User: How can a nanobody grip a surface where exposed hydrophobic side chains sit beside polar, charged loops? The target is brain fatty acid-binding protein.

Target sequence: MVEAFCATWKLTESQNFDEYMKALGVGFATRQVGNVTKPTVIISQEGDRVVIRTQSTFKNTEISFHLGEEFDETTADDRNCKSVVSLDGDKLVHVQKWDGKETNFVREIKDGKMIMTLTFGDVVAVRHYEKA

Starting nanobody: QVQLVESGGGLVQAGGSLRLSCAASGFLFSDSIMGWYRQAPGKQRELVAAIFSDGRTYYADFVEGRFTISRGNAKNTVYLQMNSLSVEDTAVYYCATMLFDEGKGFFDYWGQGTQVTVSS

This is the structural model for those sequences.
Amino acid sequence: MVEAFCATWKLTESQNFDEYMKALGVGFATRQVGNVTKPTVIISQEGDRVVIRTQSTFKNTEISFHLGEEFDETTADDRNCKSVVSLDGDKLVHVQKWDGKETNFVREIKDGKMIMTLTFGDVVAVRHYEKA
Amino acid sequence: QVQLVESGGGLVQAGGSLRLSCAASGFLFSDSIMGWYRQAPGKQRELVAAIFSDGRTYYADFVEGRFTISRGNAKNTVYLQMNSLSVEDTAVYYCATMLFDEGKGFFDYWGQGTQVTVSS
């Protein structure tokens, strides 16, 4: 049920995010700024569409989609992806595909916190969010 | 063509001050994120301070309030005022920005560096 994810979320903890960005080909200077940036993520519903807004001093992004339907996404690191966001049980799963590559984000709610697990190849990062 | 040119480094006694400048050209400076980085011998390059397009700043913990980053958009220049310098601040200091490069996403651009040497 996507309603559990609908809130304003603020990043509070991050693990292995530098290695995730490095695997994506993000340069050193950009990664250092990215490592100290604490975005706000706003998830909402507008009818049967889900909207995710990410706000940070680094870059602001917004995506709008129907669950299970492919859409075009330009990411904060400027990849042009074909993306799908779906529910798998109580997890919100976001898959991005570009240039024969794939990354995914799995969001889940634990104890009122949102845990996001980012996977690219063998690299796994975990980012923790709390309600703002 | 993107160019970043650092200046203002040199030899200074412990407790002293230096002001570094980084002159930028070849991109829209007012919309950029600018950072100062440093690399001491045998160590990895590390972020010292960053200034965002909206004027917000970041400082590494080791700065301990001694350094101030600022930008002069009219002069396309970013500055690092370094006060209360110690031997541990000895390093080559680099200016950098992150710019969009079609095909690569954000791409780092670096200056040549300026040497800061703090003597006891």

Reply: It has to cover the hydrophobic groups while compensating any polar group it takes out of water. All structures and binding effects described here are predicted, and none is measured. Numbering runs sequentially along each chain, with no antibody scheme. Each mutant is compared with the parent, the best design so far.

User: What does D108->I do in the binder's CDR3?

Reply: Predicted binding is far weaker. D108 lies against target G27 and A29 and hydrogen-bonds to the backbone of F28, A29 and T30, as well as the T30 side chain. Isoleucine cannot make those bonds, which probably explains why the mutant has no reliable placement.

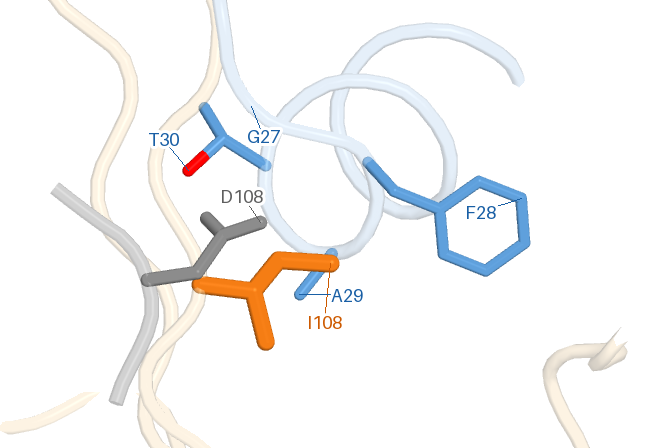
D108->I overlaid on the parent's pose, with the old side chain gray, the new one orange, and target G27, F28, A29 and T30 blue. In every panel, a dashed line is a polar contact in that particular model; some don't hold up in repeat predictions, and the text doesn't count them.

User: What about E102->S, also in CDR3?

Reply: This mutant is superior by the score and becomes the parent. Neither glutamate nor serine keeps a consistent contact with the target, so contacts do not explain the gain.

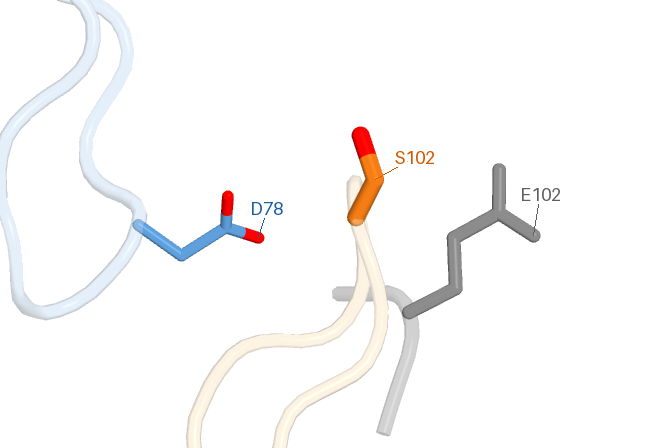
E102->S near target D78, with the earlier binder overlaid on the new pose.

User: And D54->I in CDR2?

Reply: It is predicted to be strongly deleterious. D54 only grazes target T57, yet the mutant has no dependable binding mode. The aspartate may support the CDR2 turn, since so faint a contact hardly accounts for the loss.

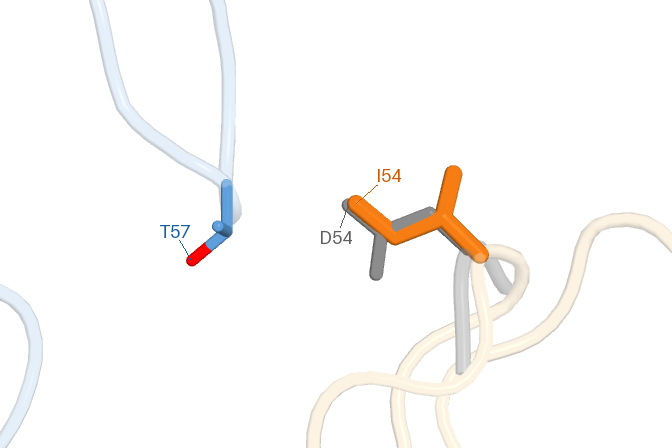
D54->I overlaid on the parent's pose, near target T57.

User: How does M98->Y in CDR3 fare?

Reply: It gives a much poorer predicted binder. M98 rests on A29 and T30 of the target helix, whereas the tyrosine mutant cannot be placed with confidence. A rigid aromatic ring may be too bulky here.

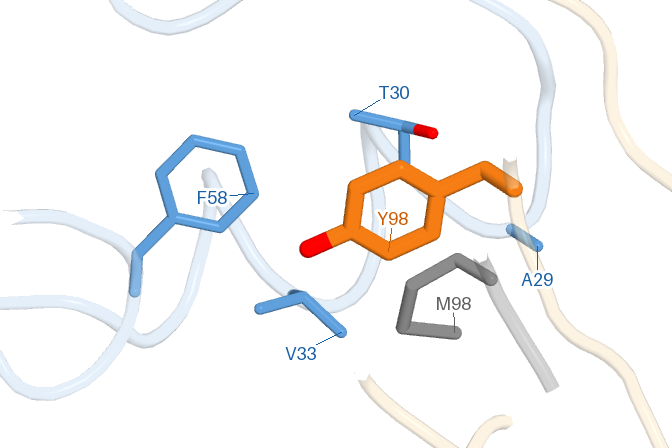
M98->Y with target A29, T30, V33 and F58.

User: What happens with D108->N?

Reply: The mutant is far inferior by the score, and its docking is uncertain. Asparagine keeps aspartate's size but lacks its charge and swaps an acceptor oxygen for a donor group. That likely suits the backbone NH groups at the start of the target helix poorly.

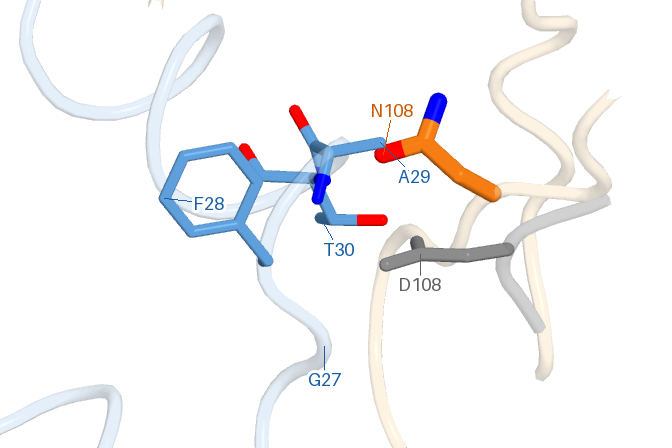
D108->N on the parent's pose, with target G27, F28, A29 and T30.

User: And F52->L in CDR2?

Reply: Predicted binding is much weaker, with no trustworthy arrangement of the complex. F52 lies against target V33 and T57. Leucine is also hydrophobic, but may lack the reach and flat face to span them.

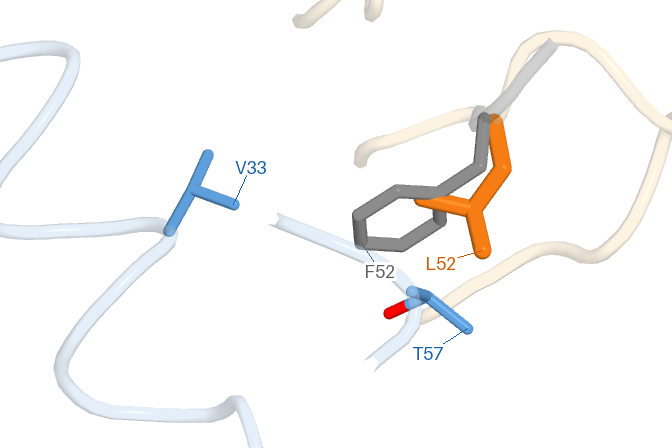
F52->L on the parent's pose, with target V33 and T57.

User: What about S102->D together with G103->T in CDR3?

Reply: The pair is predicted to be deleterious. Neither position holds a steady target contact before or after. Added charge or reduced loop flexibility could matter, but the effects cannot be separated.

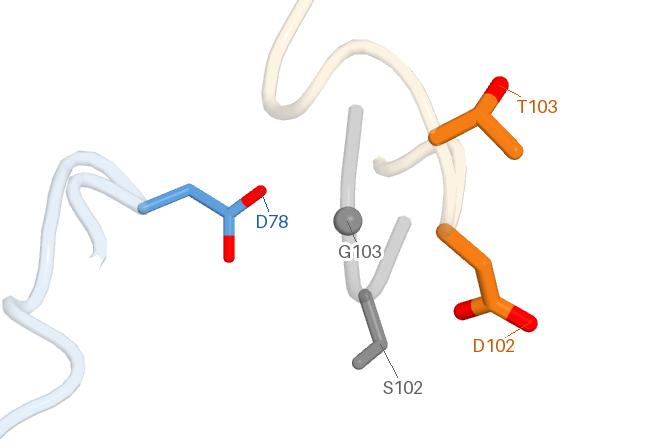
S102->D and G103->T near target D78.

User: And R56->N in CDR2 with M98->W?

Reply: This is a far poorer predicted binder. In the parent, R56 leans on target T57 and M98 on A29 and T30, while the mutant has no well-defined pose. Tryptophan may crowd the helix, as suspected for tyrosine, though either edit could be responsible.

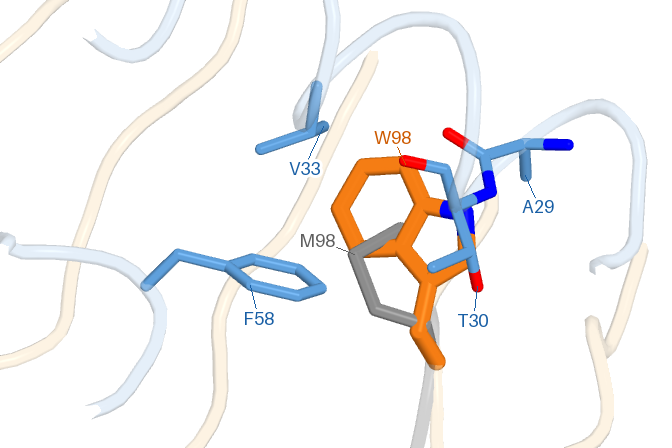
M98->W on the parent's pose, with target A29, T30, V33 and F58.

User: What does D108->S do?

Reply: It is predicted to be strongly deleterious, leaving the binding geometry unresolved. Serine can hydrogen-bond, but its short, neutral side chain probably cannot reproduce aspartate's network with target F28, A29 and T30.

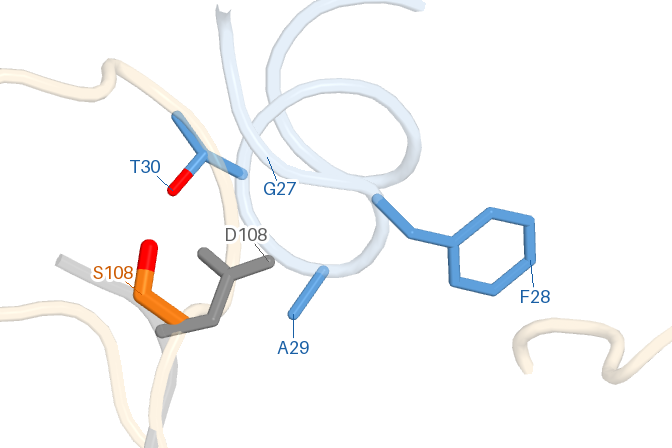
D108->S on the parent's pose, with target G27, F28, A29 and T30.

User: How about R56->S with M98->I?

Reply: Predicted binding is stronger, and both edits enter the parent. S56 only brushes target T57, where arginine makes fuller contact. I98 keeps target A29 and T30 and adds V33 and F58. A compact, branched side chain plausibly fits this hydrophobic patch well, but neither edit is tested alone.

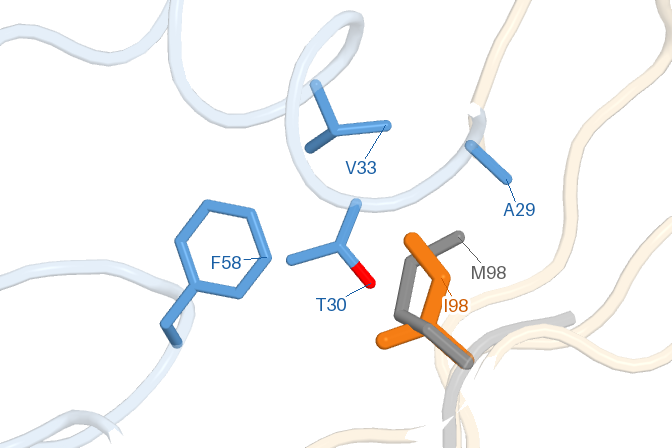
M98->I with target A29, T30, V33 and F58.

User: And F106->A in CDR3?

Reply: The mutant is a better predicted binder and becomes the parent. Phenylalanine's contact with target F58 goes, while A106 sits against target D77 and forms a backbone-to-backbone hydrogen bond with it. Binder F100 now covers F58, and the backbones of binder D101 and S102 bond to target D78. Removing the ring seems to let CDR3 settle against this acidic stretch.

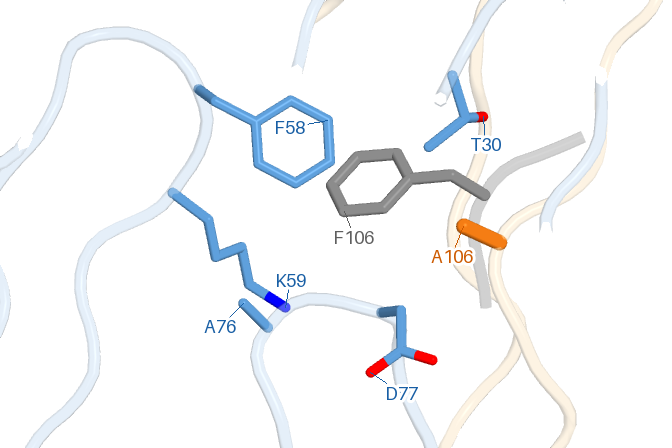
F106->A with target T30, F58, K59, A76 and D77.

User: What about G103->D?

Reply: It is far inferior by the score. The G103 backbone bonds to target D78, but D103 has no lasting contact, and binder D101, S102 and K104 also lose their bonds to D78. The loop may need glycine's flexibility, and charge repulsion could add to the cost.

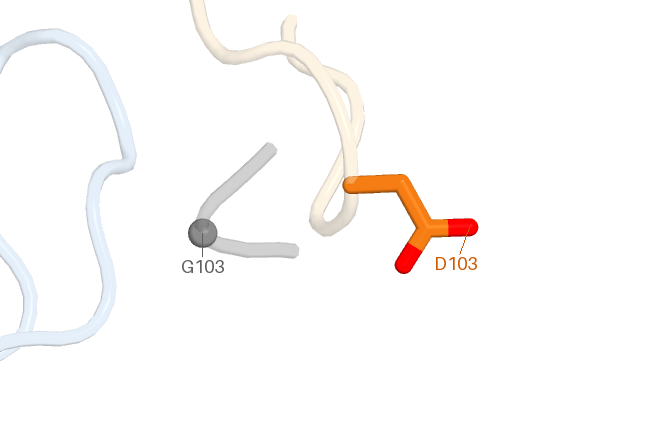
G103->D with the earlier binder overlaid on the new pose and no target residue close enough to draw.

User: What does D108->S do in this parent?

Reply: Predicted binding is again far weaker. S108 merely skims target A29, and the hydrogen bonds to the helix disappear. Binder I98 also loses target F58, and binder A106 loses target D77, suggesting that the aspartate helps position the wider loop.

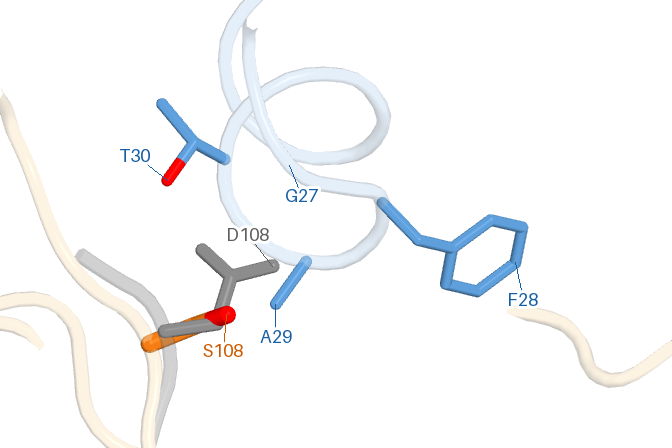
D108->S with target G27, F28, A29 and T30.

User: And I33->F in CDR1 with G103->I?

Reply: Together they make a much poorer predicted binder. F33 keeps target F58 and adds V33, but binder I98 loses V33. Position 103 loses its bond to target D78, as do binder S102 and K104. The resemblance to G103->D points toward the missing glycine, although the ring's contribution is unknown.

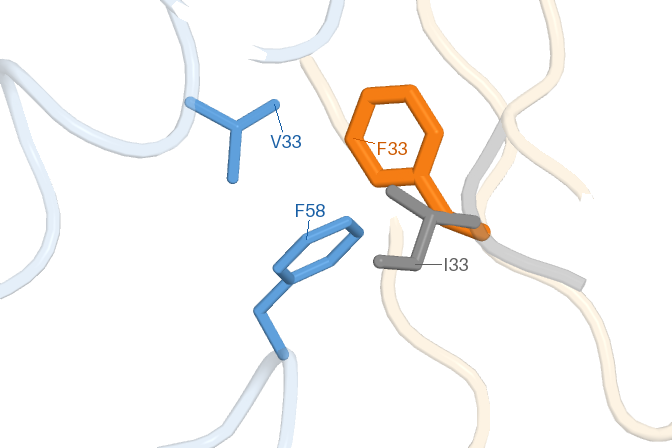
I33->F with target V33 and F58.

User: How does G105->L in CDR3 fare?

Reply: It is inferior by the score. Leucine reaches target G25, V26, D77 and R79, but gives up glycine's backbone hydrogen bonds to target D78. The added packing apparently does not repay that loss.

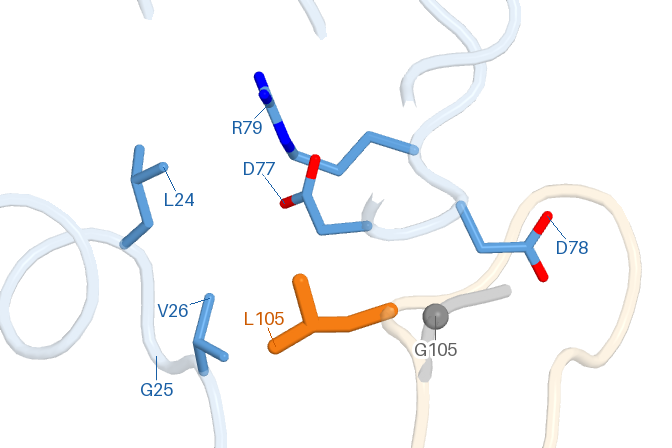
G105->L with target L24, G25, V26, D77, D78 and R79.

User: What about D101->G in CDR3?

Reply: It is predicted to be beneficial and is carried forward. Position 101 keeps its backbone bond to target D78. Binder I98 loses target A29, G105 loses a bond to target D78, and A106 no longer packs against target D77, so contacts do not explain the gain. Removing a negative charge near D78 may ease repulsion.

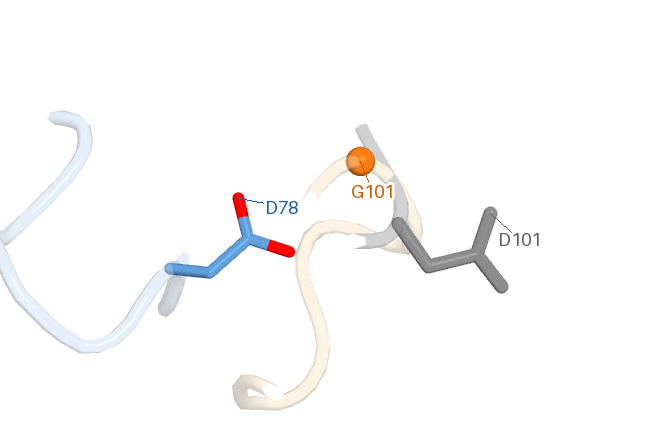
D101->G with target D78.

User: Which design is best overall?

Reply: The one carrying R56->S, M98->I, D101->G, E102->S and F106->A. It is far superior to the start by the score, and its interface is confidently predicted.

Its sequence: QVQLVESGGGLVQAGGSLRLSCAASGFLFSDSIMGWYRQAPGKQRELVAAIFSDGSTYYADFVEGRFTISRGNAKNTVYLQMNSLSVEDTAVYYCATILFGSGKGAFDYWGQGTQVTVSS

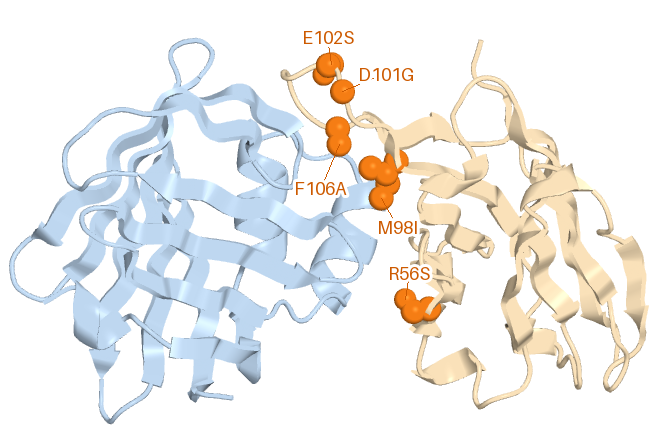
The whole final complex, with the target pale blue, the binder pale orange, and side chains that differ from the start as orange spheres.

User: What does this target want from a binder?

Reply: The predictions favor aspartate at binder position 108, apparently capping the start of the target helix. Isoleucine, asparagine and serine all fall far short there.

They also favor hydrophobic cover for target V33, T57 and F58, supplied by binder I33, F52, I98 and F100. Position 52 prefers its ring to leucine, while 98 appears to suit an aliphatic side chain over an aromatic one. Binder Y37, R45, L47 and W110 cover target F28, A29 and Q32, and binder Y58 meets target V36, though no mutant tests these.

Along target D77, D78 and N80, the predictions favor hydrogen bonds from the backbone of binder residues 101 to 106, with glycine at 101, 103 and 105, serine at 102 and alanine at 106. They argue against bulky or acidic side chains at those positions, and against isoleucine in place of binder D54, however little that residue touches the target.